A nanobody against an archaeal hydrogenase maturation protease

A histidine on a helix, with a phenylalanine beside it and lysines a turn away on either side, was the most distinctive residue of the site examined here. A short strand and a proline-containing loop lay nearby. The target was a hydrogenase maturation protease from a Candidatus Diapherotrites archaeon, possibly a single domain of it, and the binder was a nanobody of 118 residues.

Target sequence: MEASNGKKQVLVFGNPLIENDSIALKVAHFIHKKNGSSFAFEFVNSPEELEKYGKELLIMDAVNGLDRVQVLESLDSIRLAPRITTHDFDLAFNLKLLEKTKRIDKVRIIAIPQEMSVQMAVFSVEKLLKRMKKAK

Starting nanobody: QVQLVESGGGLVQAGGSLRLSCAASGSVDYIFQMGWYRQAPGKERELVAAIPFPFRYRYYADSVKGRFTISRDNAKNTVYLQMNSLKPEDTAVYYCAAQGLTGTTRYWGQGTQVTVSS

Backbone model:
């Protein structure tokens, strides 16, 4: 689902109460402050409701075991980098269910290393978003 | 550097209400999250409610859900905790806390006493 002003929506996951599971939320905050992004960020803490955001989902989440920001286009890749928080488990489960029942068509996950600095993560995510914008 | 000043604590009878305020000053543009903790005598400090910026999400401890509401006034850099249907077990020192966008530093207020009599 696109935001009301035509911006593409990024669904942000994380736990703001856990330091190494809040980087995606902090990155979203930084980019939101710049007030010129073509993307709107929404914090989603209920992965069971992902269907209401449309059939093509763009998600941003922190991942353990990565050395750089990258886009994951496979739900199996999410399972290969298991999460220590409850929301990551619920996210993978619900995405697999929605795919199996054909309620979603496409999922892309902007994965951010849990230990990356916020400033480096912001830089990397902004580059990714610019490429996604140019690719139509 | 962030400074936090709480106000609004006091003595109230069970079933009553109080509203706590936490005004933030200093490097407030870089606050990621504000929240309220409480510490009763002989117990560990526990998180009561939190609000990450700029999201609409709000966290509440199970013991206060439905009775407490956290809110934010962006123009004043102030966070509030509306406490309704207060119980004697809510008696504690309530602390405002802020966490920044960078680093791991958490800033604390001095605390404000809330006492609920039966």
């Amino acid at each position: 689902m696109e935001a009301s002003n035509g911006k593409k929506q990024v669904l942000v996951f994380g736990n703001p109460l856990i330091e190494n599971d809040s980087i995606a939320l902090k990155v979203a905050h930084f980019i939101h402050k710049k007030n010129g992004s073509s993307f709107a960020f929404e914090f989603v803490n209920s992965p069971e409701e992902l269907e209401k955001y449309g059939k093509e989902l763009l998600i941003m989440d922190a991942v353990n075991g990565l050395d750089r920001v990258q886009v994951l286009e496979s739900l199996d890749s999410i399972r290969l980098a298991p999460r220590i928080t409850t929301h990551d488990f619920d996210l993978a489960f619900n995405l697999k269910l929605l795919e199996k029942t054909k309620r979603i068509d496409k999922v892309r996950i902007i994965a951010i290393p849990q230990e990356m600095s916020v400033q480096m993560a912001v830089f990397s995510v902004e580059k990714l978003l610019k490429r996604m914008k140019k690719a139509k | 550097q962030v400074q936090l000043v709480e106000s609004g604590g006091g003595l109230v009878q069970a079933g009553g209400s109080l509203r706590l305020s936490c005004a933030a000053s200093g490097s407030v543009d870089y606050i990621f999250q504000m929240g309220w903790y409480r510490q009763a005598p002989g117990k560990e400090r526990e998180l009561v409610a939190a609000i990450p910026f700029p999201f609409r999400y709000r966290y509440y401890a199970d013991s206060v859900k439905g009775r407490f509401t956290i809110s934010r006034d962006n123009a004043k850099n102030t966070v509030y905790l509306q406490m309704n249907s207060l119980k004697p077990e809510d008696t504690a020192v309530y602390y405002c806390a802020a966490q920044g966008l960078t680093g791991t530093t958490r800033y604390w207020g001095q605390g404000t006493q809330v006492t609920v009599s039966s």

All structures and binding effects described here were computed, and none was measured. Residues were numbered sequentially along each chain, without an antibody numbering scheme. Each mutant carried one swap in the nanobody and was compared with the incumbent, the best design up to that point. The starting nanobody could not be placed on the target with confidence.

The swap L101→V, in CDR3, left predicted affinity unchanged. Valine kept the side chain nonpolar while shortening it, but neither version had a reliable pose. The comparison therefore said little about what this position needed, and leucine stayed.

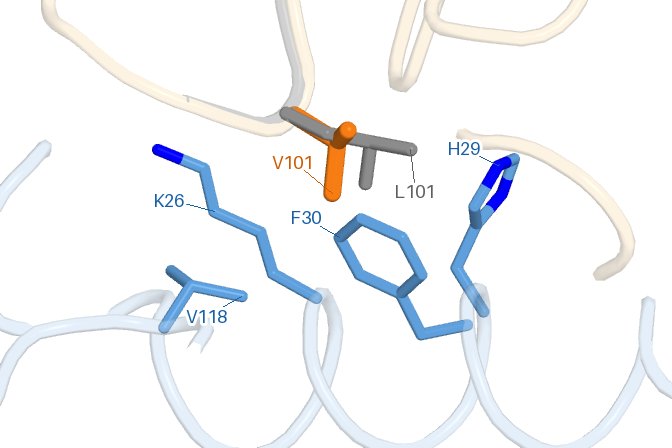
The L101→V swap near target K26, H29, F30 and V118, with the old side chain in gray, the new one in orange and the target's residues in blue. Throughout, dashed lines are the polar contacts of just the one model drawn; only those that persist from model to model count as bonds in the text.

In CDR1, D29→E was level with the incumbent by the score. The swap preserved the negative charge and extended its reach by a methylene group. The binder still had no settled placement, so there were no contacts to compare, and the starting design remained the incumbent.

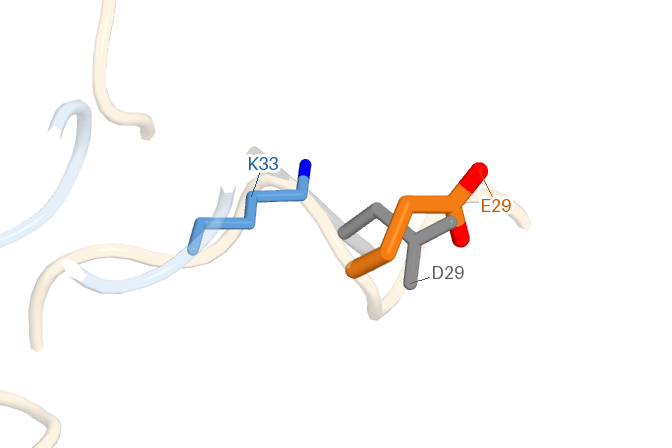
The D29→E swap, shown with target K33.

With T102→F, in CDR3, predicted affinity rose. Where the threonine version had lacked a credible pose, the mutant had one, with the new ring lying against target F30, V118 and Q119. An aromatic ring offers a broad nonpolar surface to another ring and to a valine, which a small hydroxyl-bearing side chain cannot do. That packing probably anchored the loop. The mutant became the incumbent.

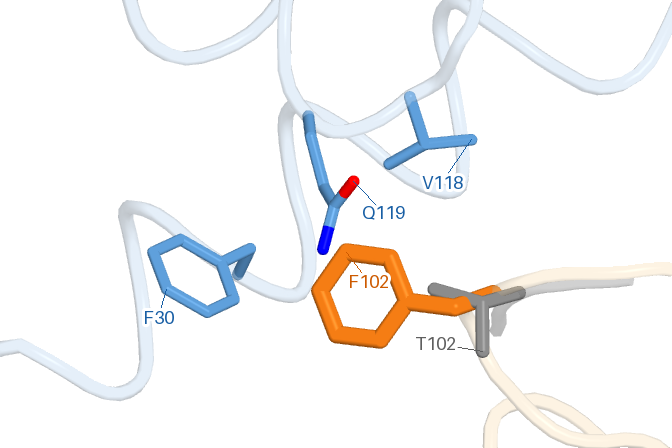
The T102→F swap beside target F30, V118 and Q119.

The CDR2 swap P54→L was far superior by the score. Proline had rested against target H29 and H32, and leucine met the same histidines, while a hydrogen bond from the backbone of binder F53 to target H29 disappeared. The contacts alone did not account for so large a gain. Leucine may have covered the histidine rings more fully, or removing proline's constraint may have let the loop settle better. L54 was carried forward alongside F102.

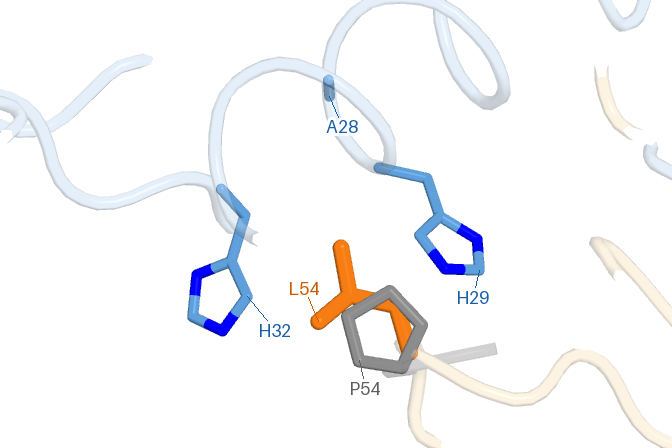
The P54→L swap with target A28, H29 and H32.

Predicted affinity fell sharply with L101→R. In the incumbent, this CDR3 leucine lay against target K26, H29 and F30; with arginine, the binder no longer had a dependable pose. Leucine suited a surface formed by rings and, presumably, the hydrocarbon stem of the lysine. Arginine probably brought a positive charge too close to that lysine, and into a place where it was hard to solvate. Leucine was retained.

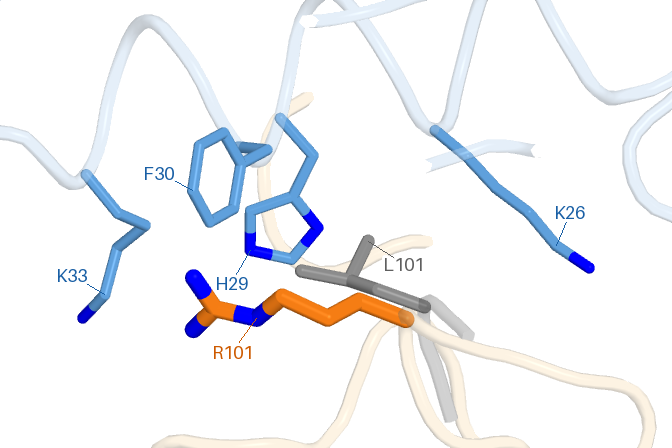
The L101→R swap among target K26, H29, F30 and K33.

Y57→L, in CDR2, made no appreciable difference to the score. Tyrosine had touched target P16 and F43, whereas leucine reached only F43, and binder Q33 also lost its packing against P16. These losses carried no evident cost, which suggested that an aromatic ring was dispensable here. The incumbent stood.

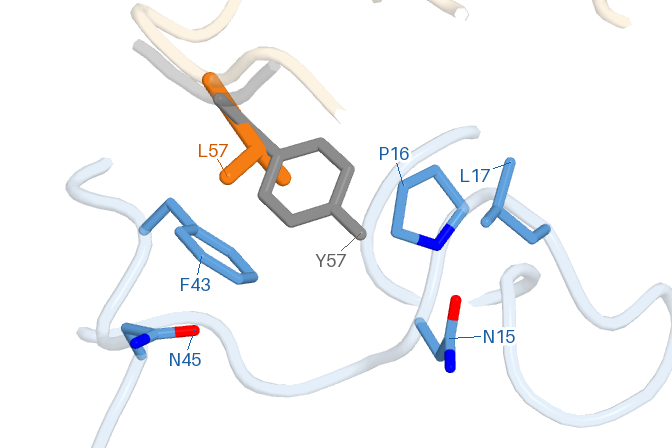
The Y57→L swap near target P16, L17, F43 and N45.

At the same position, Y57→Q also left predicted affinity about where it had been. Glutamine kept the contact with target F43 and exchanged P16 for N45, while binder Y59 picked up a contact with P16. Aromatic, aliphatic and polar side chains had now performed alike, as might be expected at a partly exposed edge of an interface. Tyrosine remained in place.

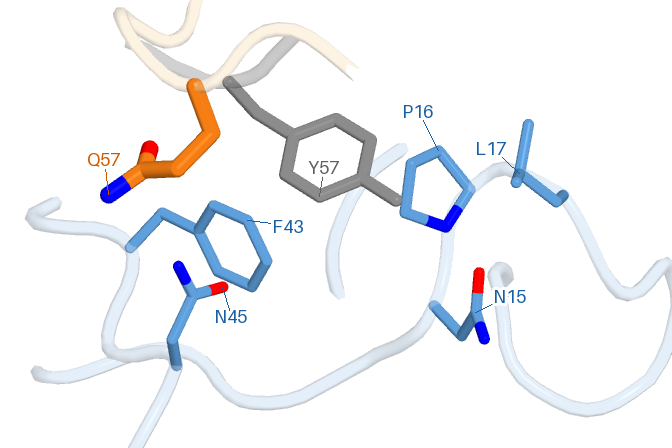
The Y57→Q swap, drawn with target P16, L17, F43 and N45.

The mutant carrying F32→H, in CDR1, was markedly inferior by the score. Phenylalanine had spanned target P16, L25, K26 and H29, joining the loop to the helix. Histidine kept the helix contacts and added a hydrogen bond to H29, but it no longer reached P16, and binder Q33 and P52 lost that proline too. New contacts from binder L54 to target A28 and from binder F55 to target E42 did not make up the difference. The smaller, more polar ring seemed a poor filling for this largely nonpolar space, even with a hydrogen bond, and the swap was dropped.

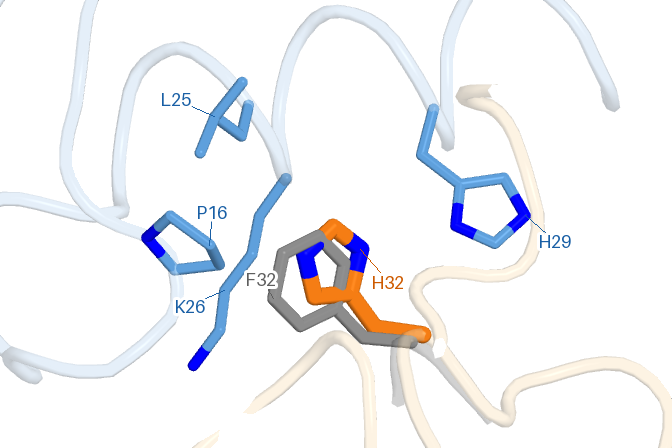
The F32→H swap with target P16, L25, K26 and H29.

G100→H, in CDR3, was indistinguishable from the incumbent by the score. Glycine had only grazed target K26, and histidine did no more. The added ring apparently found room without finding a partner, so glycine was kept.

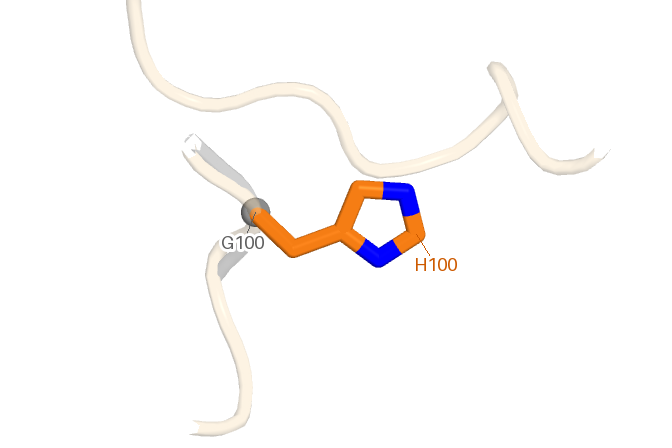
The G100→H swap, with no target residue near enough to be drawn.

Predicted affinity held steady with T104→Q, further along CDR3. Threonine had packed against target E19, and the longer glutamine merely brushed it. An amide can donate a hydrogen bond to a carboxylate, but none appeared here. The original contact seemed to matter little, and the incumbent was unchanged.

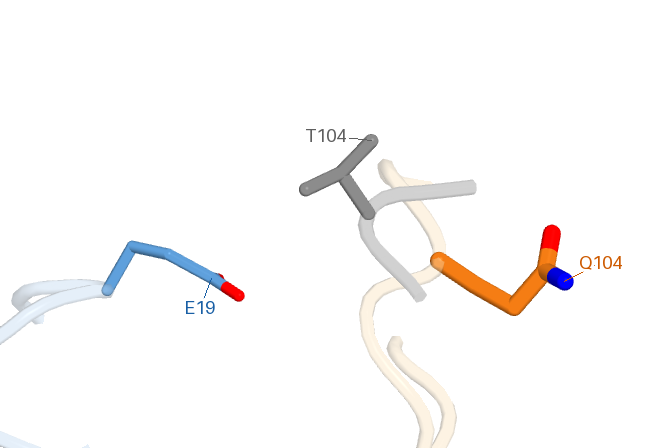
The T104→Q swap next to target E19.

With F55→V, in CDR2, predicted affinity fell. The phenylalanine had bridged target L25 on the helix and F43 on the strand, while valine touched F43 alone. Both side chains are hydrophobic, so the likely cause was the loss of size and reach. Phenylalanine stayed.

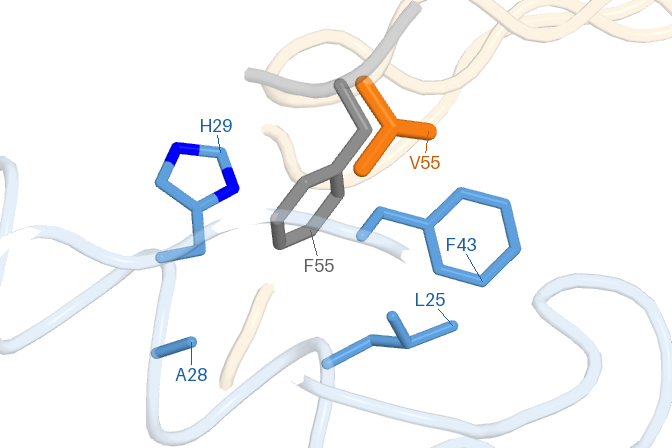
The F55→V swap near target L25, A28, H29 and F43.

The neighbouring swap R56→K was on a par with the incumbent by the score. Arginine had formed a salt bridge with target E42, whereas lysine, despite having the same charge, made no lasting contact. Exposed ion pairs often contribute little because water competes for both partners, and that may have been the case here. The swap was not adopted.

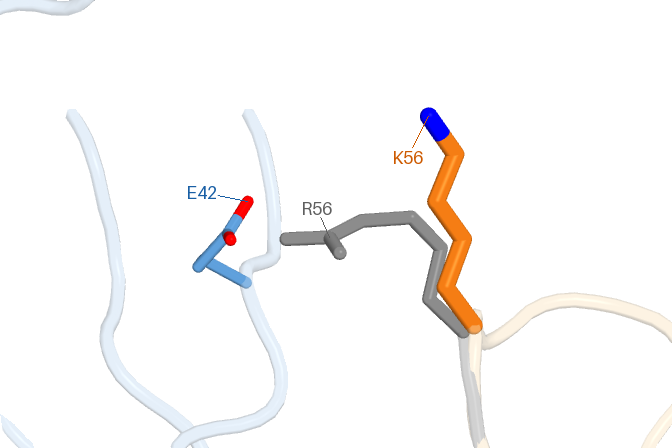
The R56→K swap, shown with target E42.

G103→Y, in CDR3, produced no real change in predicted affinity. Glycine had been in marginal contact with target E19, and tyrosine had no persistent partner at all. The large ring probably pointed into solvent, where its surface added nothing. The incumbent kept its glycine.

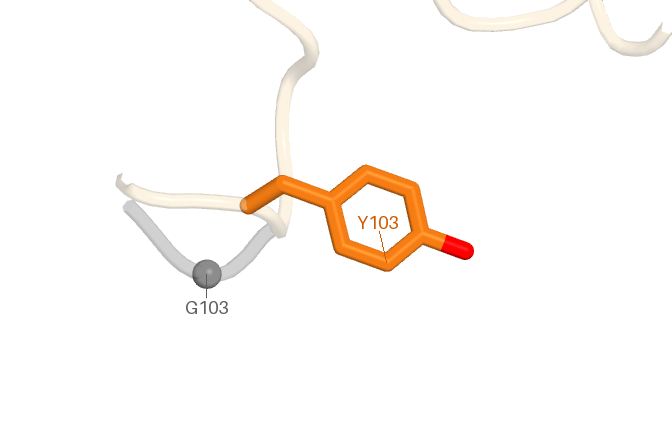
The G103→Y swap, with no target residue close enough to appear.

The mutant with P52→L, in CDR2, was superior by the score. Proline had touched only target P16, while leucine lay against both P16 and F43. Elsewhere, binder F32 gained a contact with target S22 and binder F55 gained one with target F41, although binder Q33 stopped packing on P16. The longer nonpolar side chain plausibly filled the space between loop and strand and helped its neighbours seat. This mutant became the incumbent, carrying L52 together with L54 and F102.

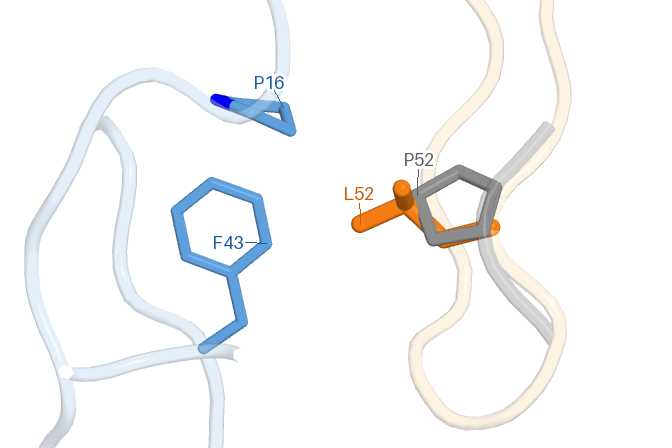
The P52→L swap with target P16 and F43.

Predicted affinity fell steeply with F32→Q. The incumbent's phenylalanine sat against target P16, S22, L25 and K26, and with glutamine the binder could no longer be positioned confidently. Like histidine, glutamine put polar atoms where a nonpolar ring had been. Together the two mutants suggested that this position depended on a large hydrophobic side chain, and F32 was preserved.

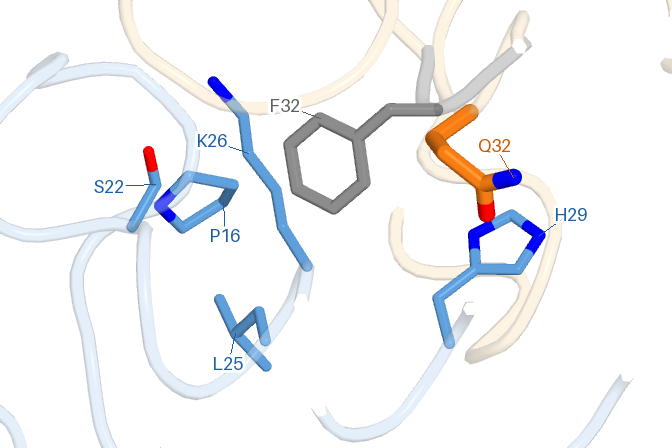
The F32→Q swap laid onto the earlier design's pose, with target P16, S22, L25, K26 and H29.

Y59→W, in CDR2, tied with the incumbent by the score. Both rings packed against target L17, and the larger indole found no additional partner. Tyrosine evidently already supplied what that leucine could use, and it was left in place.

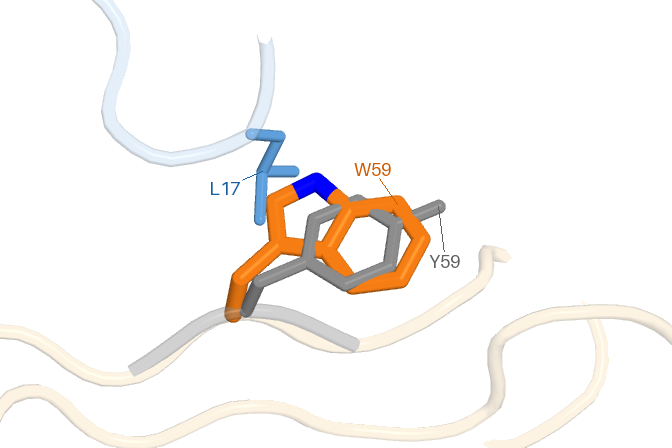
The Y59→W swap beside target L17.

The best design overall was thus P52→L/P54→L/T102→F. It was far superior to the starting nanobody by the score, and its interface was predicted with confidence.

Final nanobody: QVQLVESGGGLVQAGGSLRLSCAASGSVDYIFQMGWYRQAPGKERELVAAILFLFRYRYYADSVKGRFTISRDNAKNTVYLQMNSLKPEDTAVYYCAAQGLFGTTRYWGQGTQVTVSS

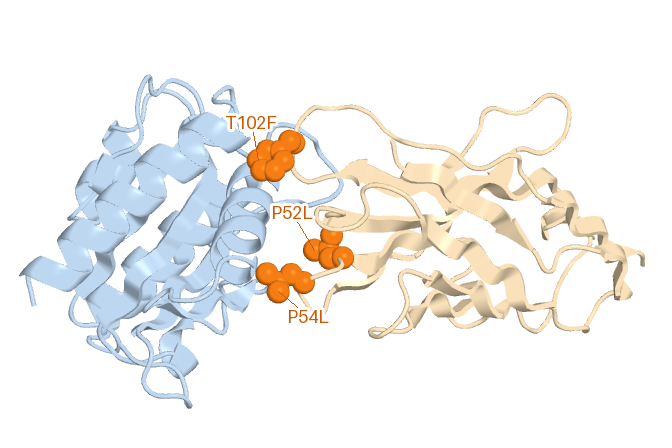
The whole final complex, with the target in pale blue, the binder in pale orange and the side chains that differ from the start as orange spheres.

The predictions favored a binder that covered the target's helix and the adjoining loop and strand with sizeable nonpolar side chains. In the binder, phenylalanine was preferred at position 32, between target P16 and the helix around L25 and K26; at 55, across target L25 and F43; and at 102, against target F30 and V118. Leucine suited position 52 at target P16 and F43, position 54 at target H29 and H32, and position 101 at target K26, H29 and F30. The final model also had hydrogen bonds from the backbone of binder D29 to target K33, from binder Q33 to the backbone of target P16, and from binder Q99 to target E19, though their worth was not established.

Binder positions 56, 57, 59, 100, 103 and 104 tolerated the swaps tried but gained nothing from them. The predictions argued against a polar side chain at 32, a positive charge at 101 and a small side chain at 55, and they preferred leucine to proline at both 52 and 54. On this surface, they favored well-fitted hydrophobic packing over a hydrogen bond or salt bridge.